The starting design is a 122-residue nanobody that sits against a helical face and the neighbouring strands of the ribosomal processing cysteine protease Prp from Petrotogaceae. All structures and binding outcomes described here are computed, not measured.

Target sequence: MIKVSFNLKKREIEIKGHANFDEYGKDIVCSAVSVLTQFIAEIVKSEKVGKYIKKDGYLKINWSKDEMIDKLANYLYYALISIEESYPDNLKVEVNSK

Starting nanobody: QVQLVESGGGMVQPGGSLRLSCAASGFRIYYSGMSWVRRAPGKGPEWVSTIEIGDGDTYYADSVKGRFTISRDNAKNTLYLQMNSLKPEDTALYYCAREPPFYSGGREADYWGQGTQVTVSS

In silico complex, binder last:
Amino acid sequence: MIKVSFNLKKREIEIKGHANFDEYGKDIVCSAVSVLTQFIAEIVKSEKVGKYIKKDGYLKINWSKDEMIDKLANYLYYALISIEESYPDNLKVEVNSK
Amino acid sequence: QVQLVESGGGMVQPGGSLRLSCAASGFRIYYSGMSWVRRAPGKGPEWVSTIEIGDGDTYYADSVKGRFTISRDNAKNTLYLQMNSLKPEDTALYYCAREPPFYSGGREADYWGQGTQVTVSS
Repeated sequence: MIKVSFNLKKREIEIKGHANFDEYGKDIVCSAVSVLTQFIAEIVKSEKVGKYIKKDGYLKINWSKDEMIDKLANYLYYALISIEESYPDNLKVEVNSK
Repeated sequence: QVQLVESGGGMVQPGGSLRLSCAASGFRIYYSGMSWVRRAPGKGPEWVSTIEIGDGDTYYADSVKGRFTISRDNAKNTLYLQMNSLKPEDTALYYCAREPPFYSGGREADYWGQGTQVTVSS
């Protein structure tokens, strides 16, 4: 199970966990989430509007208020909930608005 | 494809009530902030009410507070606006709108419906 947490006030995305590889579909979800989240992480770093911390089975992205990154984070959010709808046992998306 | 389809508008006398519906497809309404926005004849858009993502707190414009109630039915994927004690000033085209999680400016919807007309007159 991969867990992705969006903190709206902090402008923070936290990705935790390893897919359990007992089943074929779980590898696909891990790859999709990793590519999508790392793409945003690299943009945040390259645009010098935030940072990311990456460790085995862990990624955290933080950014300062920025129109482009906010839009990209919105697209990431909608893409991830679409994946969660197709693979609810493999991905959990959480939102904290406070 | 994200779609928002409003219904439930019509003509009503002052003091009457209407319930607007907004059927959503292409996303789960639970995962988005949702708003009602209205446009009176000859005027720009006016924010009416918002319900936040998830269990969501609700917010209202001062002009409708105490008279209007925003709600959603996640099982039906539908947003509602209950409008009571309607006034002629409430006459407008009412839109539902999806709010993005993050925004850098003011409140900015990313998708809109086509609107449903509410007319309050004798």

Residues are numbered sequentially along each chain, not by an antibody scheme. In CDR3, Pro100 and Pro101 rest on target Asn74, while Phe102 lies among target Phe6, Leu8, Arg11, Trp63, Asp70, Ala73 and Asn74. In CDR1, Arg28 and Tyr31 reach target Glu85 and Glu84, respectively, and in CDR2, Ile53 leans on target Val95. Each mutant is built on the running best, initially this design.

The first mutant is Pro100Tyr/Phe102Leu, and its predicted effect on affinity is severely detrimental. It has no reliable bound structure. Leucine may fill the space around the Phe102 ring poorly, and tyrosine replaces a compact, rigid proline beside target Asn74, but the two effects cannot be separated.

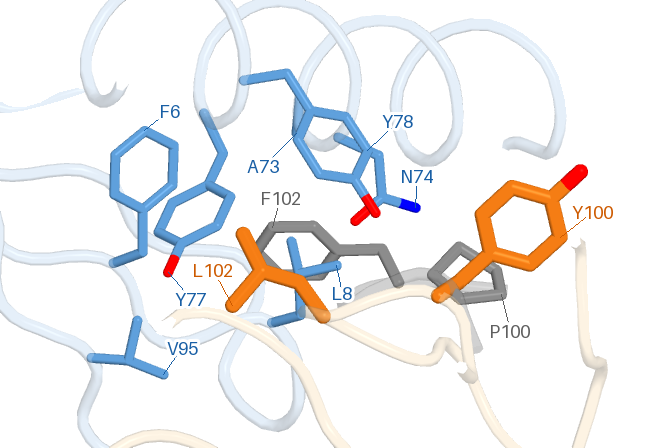
Pro100Tyr/Phe102Leu near target Phe6, Leu8 and Asn74, with old side chains gray, new ones orange and target residues blue. Throughout, dashed lines are the polar contacts of just the one model drawn; the description keeps to bonds found in a majority of the models.

Following Ser32Gly/Ser104Gly, predicted affinity stays about level with the running best. Binder Ser32 only grazes target Tyr78, so it has little to lose. Binder Ser104 gives up hydrogen bonds to target Asp70 and the backbone of Asp66 and Glu67, which suggests that these add little net stability, perhaps because water can replace them. Neither mutation is kept.

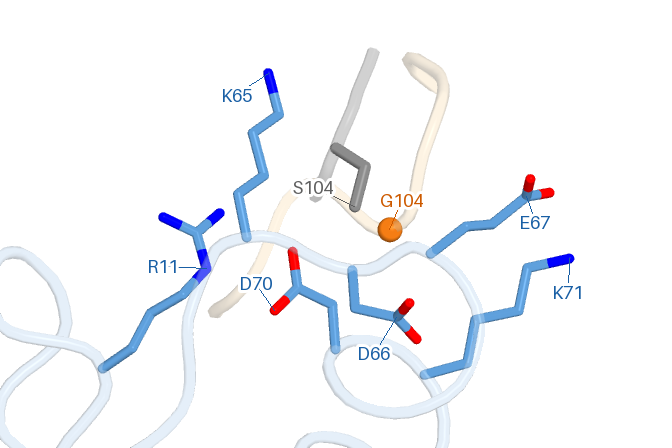
Ser104Gly beside target Lys65, Asp66, Glu67 and Asp70.

With Arg28Tyr/Pro100Arg in place, the binder is predicted to fall far short of the running best, and it cannot be placed with confidence. Tyrosine cannot reproduce the salt bridge from Arg28 to target Glu85, while arginine at binder position 100 adds bulk and charge and removes a backbone restraint. Either change could be responsible.

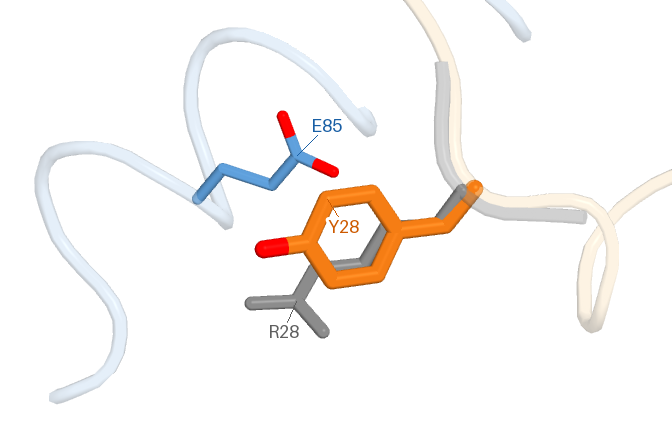
Arg28Tyr near target Glu85, with the mutant laid onto the earlier design's pose.

For Ile53Trp, the expected effect on affinity is strongly detrimental. Isoleucine makes an aliphatic contact with target Val95, and the much larger indole probably does not fit there. No dependable pose emerges to confirm a clash, and the starting design remains the running best.

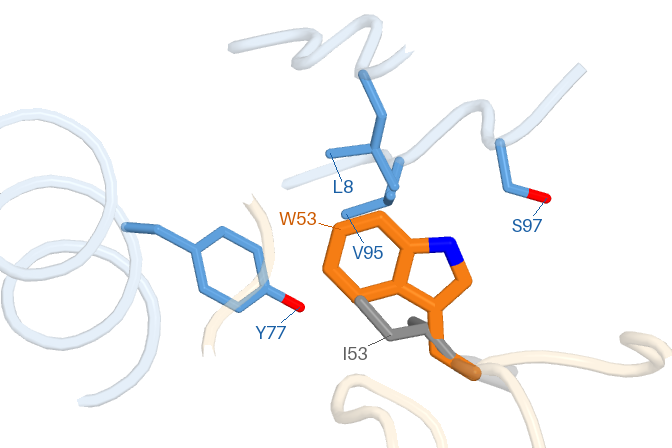
Ile53Trp near target Leu8, Tyr77, Val95 and Ser97.

After Tyr31Lys/Tyr103Arg, predicted affinity rises above that of the running best. Lys31 keeps the backbone hydrogen bond to target Tyr77 and the contact with Ile81, and turns a hydrogen bond with target Glu84 into a salt bridge. Arg103 loses the backbone bond to target Arg11 and only brushes Asp70. The new charge pair is a plausible cause, though neither mutation is tested alone. Both are carried forward.

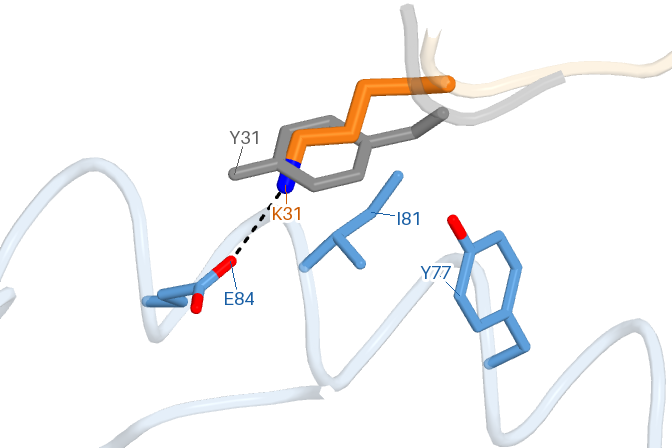
Tyr31Lys beside target Tyr77, Ile81 and Glu84.

Carrying Pro100Ser/Phe102Ile, the binder is predicted to underperform the running best by a wide margin. Ile102 retains the backbone hydrogen bond to target Asn74 but no longer packs against Phe6, Arg11, Ala73 or Asn74, and Ser100 makes only glancing contact. A smaller, branched side chain seems unable to fill the pocket as a flat ring does, although losing the proline may also matter.

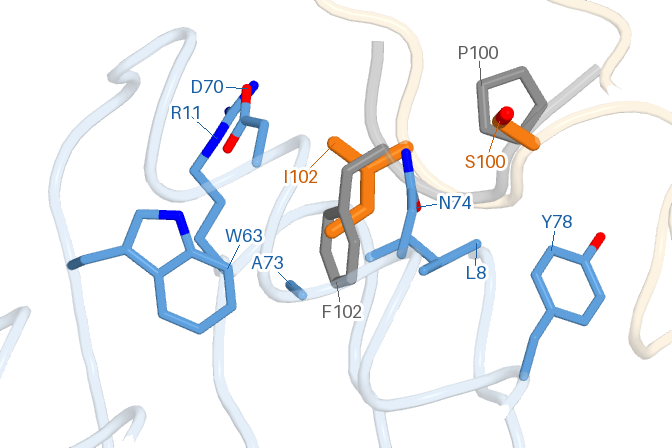
Pro100Ser/Phe102Ile among target Leu8, Trp63, Asp70 and Asn74.

The computed effect of Phe102Gln/Asp110Val on affinity is heavily detrimental, and no credible complex results. Glutamine would bring a polar amide into a largely hydrophobic pocket, and valine cannot make the hydrogen bond from Asp110 to target Tyr78. Both may contribute, and neither is kept.

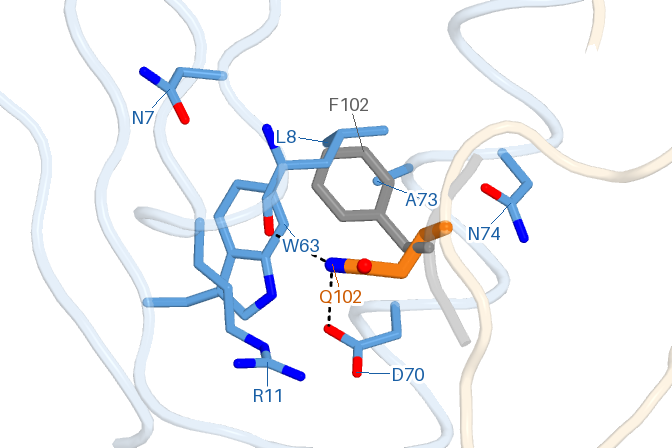
Phe102Gln near target Leu8, Arg11, Trp63 and Ala73.

Following Ser32Phe, modelled affinity increases over the running best. Where serine hardly reaches target Tyr78, phenylalanine packs against Tyr77, Tyr78 and Ile81, probably burying a hydrophobic patch on the helix. Binder Ile53 also gains a backbone hydrogen bond to target Ser97. The gain comes despite the loss of the salt bridge from binder Arg28 to target Glu85 and of packing by binder Arg98 and Pro100. Phe32 is carried forward.

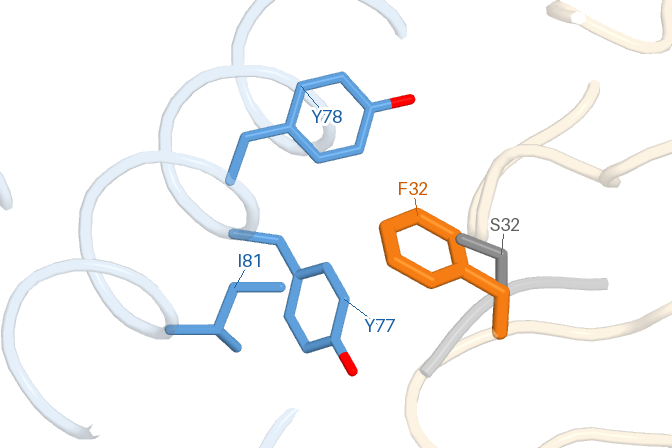
Ser32Phe against target Tyr77, Tyr78 and Ile81.

With Lys31Arg/Phe102Ile, the binder is expected to underperform the running best. Arg31 preserves the lysine's salt bridge to target Glu84 and its hydrogen bonds to Tyr77 and Val93. Ile102 again loses contact with target Phe6, Arg11 and Ala73, making the missing ring the likelier cause.

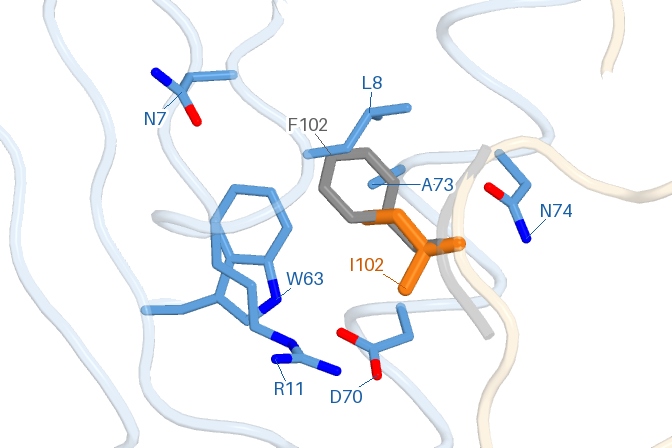
Phe102Ile among target Leu8, Arg11, Trp63 and Asp70.

Gly106Pro has no appreciable expected effect on affinity. Neither residue makes lasting contact with the target. Nearby, binder Ser104 loses its interactions with target Asp66, Glu67 and Asp70, another sign that this polar edge is dispensable. The running best keeps its glycine.

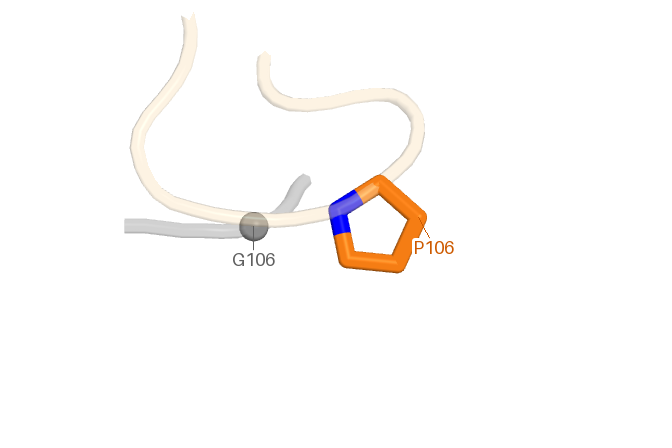
Gly106Pro, with no target residue close enough to be drawn.

After Ile53Val, predicted affinity is maintained relative to the running best. Valine still rests on target Val95, although the backbone hydrogen bond to Ser97 is lost. The shorter branched side chain appears sufficient here, but the mutant is not adopted.

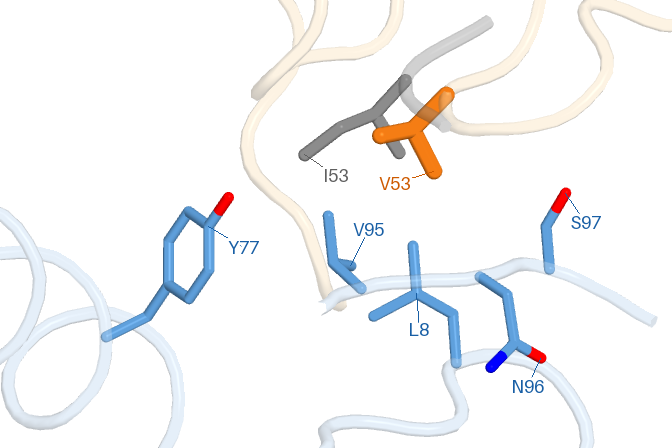
Ile53Val beside target Val95, Asn96 and Ser97.

With Pro100Ser/Phe102Ile now placed on the Phe32 background, the binder is predicted to trail the running best. Binder position 100 only skims target Asn74 and Tyr78, whether proline or serine, while Ile102 shows the same reduced packing as before. The contacts again point toward an underfilled pocket, without excluding an effect of serine on loop shape.

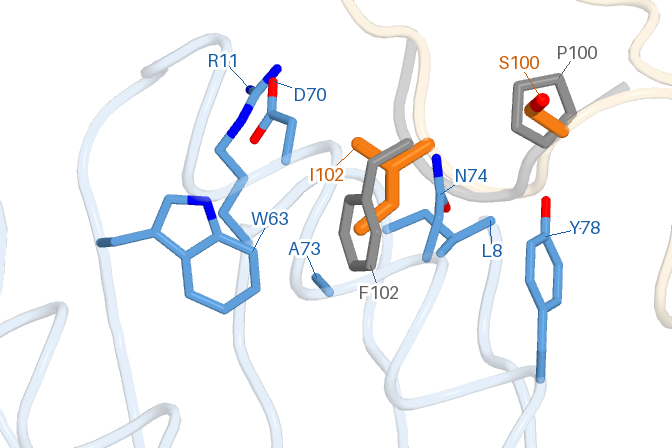
Pro100Ser/Phe102Ile near target Trp63, Ala73, Asn74 and Tyr78.

The modelled effect of Pro101Val on affinity is detrimental. Valine keeps contact with target Leu8 and Tyr77 and trades packing on Asn74 for a backbone hydrogen bond to it. Binder Arg103 gains a backbone bond too, to target Arg11. These additions apparently do not repay the loss of proline's fit or its restraint on the loop.

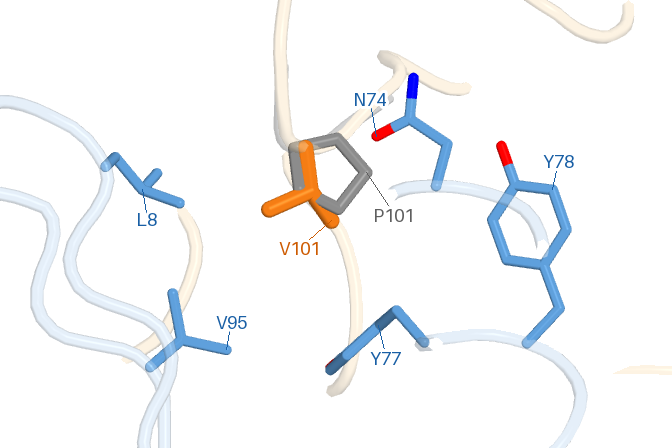
Pro101Val among target Leu8, Asn74, Tyr77 and Tyr78.

Following Pro101Leu/Phe102Ile, computed affinity drops below the running best. Leu101 extends to target Phe6 and Val95, but Ile102 now packs only against Leu8 and Asp70, losing even Trp63. Binder Ile53 also loses its bond to target Ser97. Extra hydrophobic bulk next door does not seem to replace the original proline and phenylalanine pair.

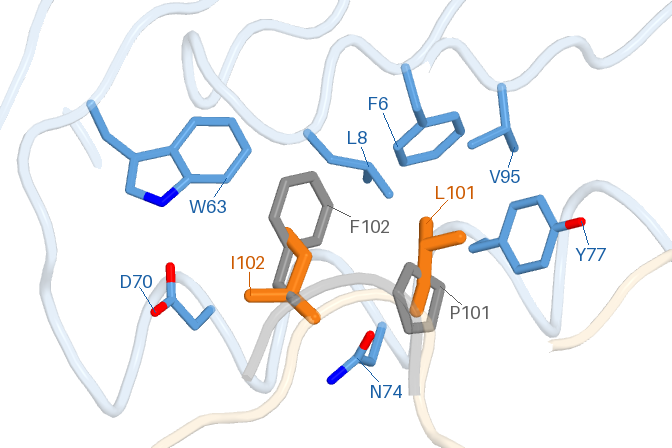
Pro101Leu/Phe102Ile near target Phe6, Leu8, Trp63 and Val95.

With Lys31Met/Pro101Tyr in place, the binder is predicted to lag far behind the running best, and its position on the target is uncertain. Neutral methionine cannot form the salt bridge to target Glu84, and tyrosine may be too large for the proline's seat between target Leu8, Asn74 and Tyr77. Their separate costs are unknown.

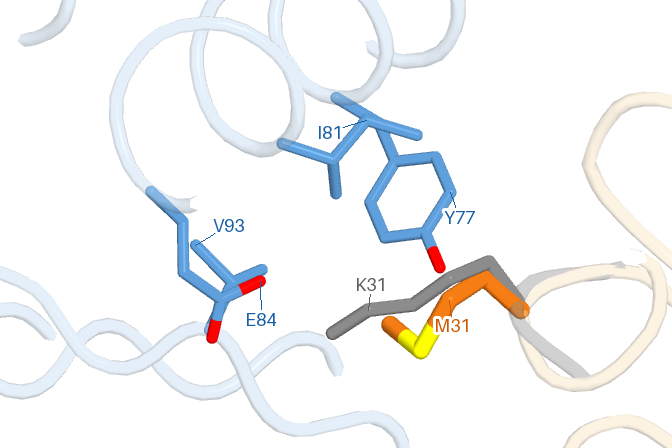
Lys31Met near target Tyr77, Ile81, Glu84 and Val93, with the mutant laid onto the earlier design's pose.

For Ile53Gly, the predicted effect on affinity is detrimental. Glycine scarcely reaches target Val95, the backbone bond to Ser97 disappears, and binder Pro101 comes away from target Leu8. A salt bridge from binder Asp55 to target Lys98 gives way to one from binder Asp57 to target Lys9. Taken with tryptophan and valine, this suggests that position 53 needs a medium-sized hydrophobic residue.

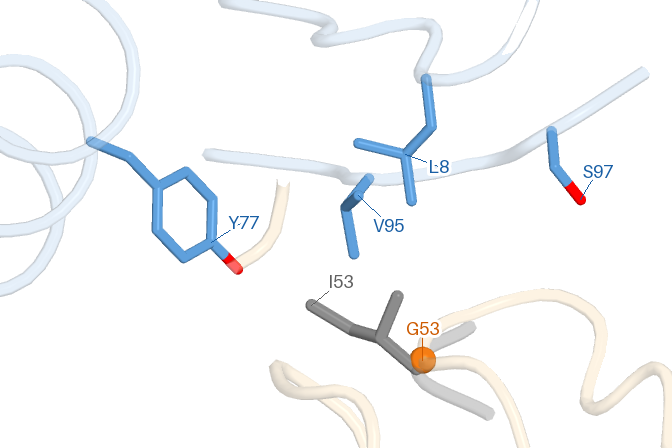
Ile53Gly near target Leu8, Tyr77, Val95 and Ser97.

After Ile53Val/Ala109Tyr, expected affinity increases over the running best. Val53 holds both the contact with target Val95 and the backbone bond to Ser97. Since valine alone is neutral, the gain appears to need Tyr109, yet that residue, like the alanine, has no stable target contact. Binder Pro101 regains target Tyr78 and binder Arg103 bonds to target Arg11, while binder Ser104 sheds hydrogen bonds. An indirect effect on CDR3 shape is possible, but the contacts do not settle it. Both mutations are carried forward.

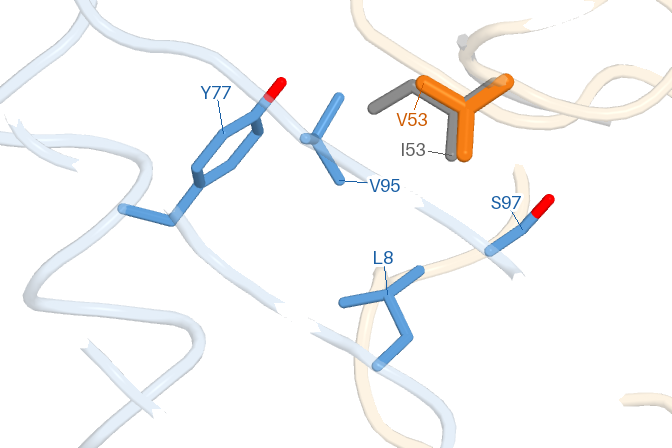
Ile53Val beside target Leu8, Tyr77, Val95 and Ser97.

With Glu52Asn, the binder is predicted to roughly match the running best. Asparagine loses the glutamate's hydrogen bond to target Ser97, but binder Asp55 picks up a bond to the same serine, which may compensate. The mutation is not kept.

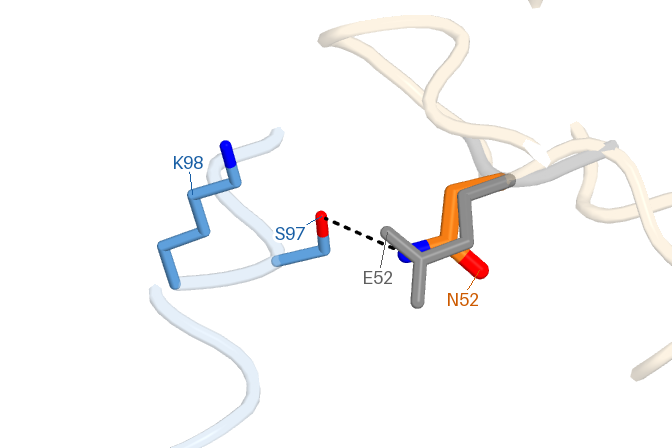
Glu52Asn beside target Ser97 and Lys98.

The best design overall is Tyr31Lys/Ser32Phe/Ile53Val/Tyr103Arg/Ala109Tyr. Its interface is modelled with confidence, and it is predicted to bind far better than the starting design.

Final sequence: QVQLVESGGGMVQPGGSLRLSCAASGFRIYKFGMSWVRRAPGKGPEWVSTIEVGDGDTYYADSVKGRFTISRDNAKNTLYLQMNSLKPEDTALYYCAREPPFRSGGREYDYWGQGTQVTVSS

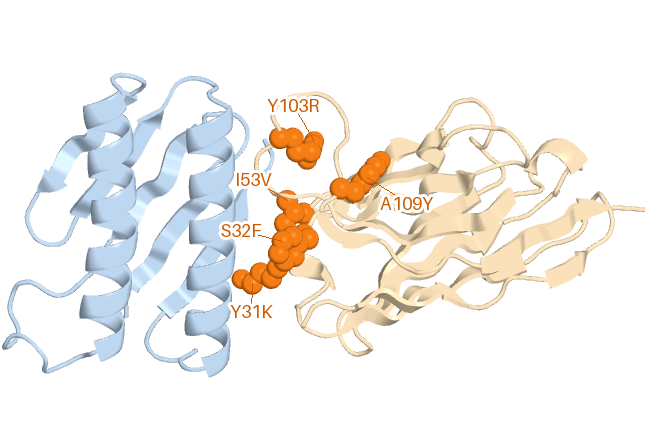
The whole final complex, with the target pale blue, the binder pale orange and side chains that differ from the start as orange spheres.

Against this target, the predictions favor a hydrophobic centre built on binder Pro101 and Phe102, with proline against target Leu8, Asn74 and Tyr77 and the aromatic ring in the pocket lined by target Phe6, Leu8, Trp63 and Ala73. Every mutant lacking either fares worse, although Phe102 is never changed alone. They also favor an aromatic residue at binder position 32 to cover target Tyr77, Tyr78 and Ile81, isoleucine or valine at 53 against target Val95, and probably a positive charge at 31 facing target Glu84. Binder Arg103 and Tyr109 are worth retaining, though their roles are less clear.

The changes to avoid are aliphatic or polar replacements for Phe102, larger residues at 101, and either glycine or a very bulky side chain at 53. Replacing binder Pro100 or Asp110 also looks risky, on evidence from double mutants only. The peripheral hydrogen bonds of binder Glu52 and Ser104 appear negotiable, and the predictions give no reason to sacrifice central packing for them.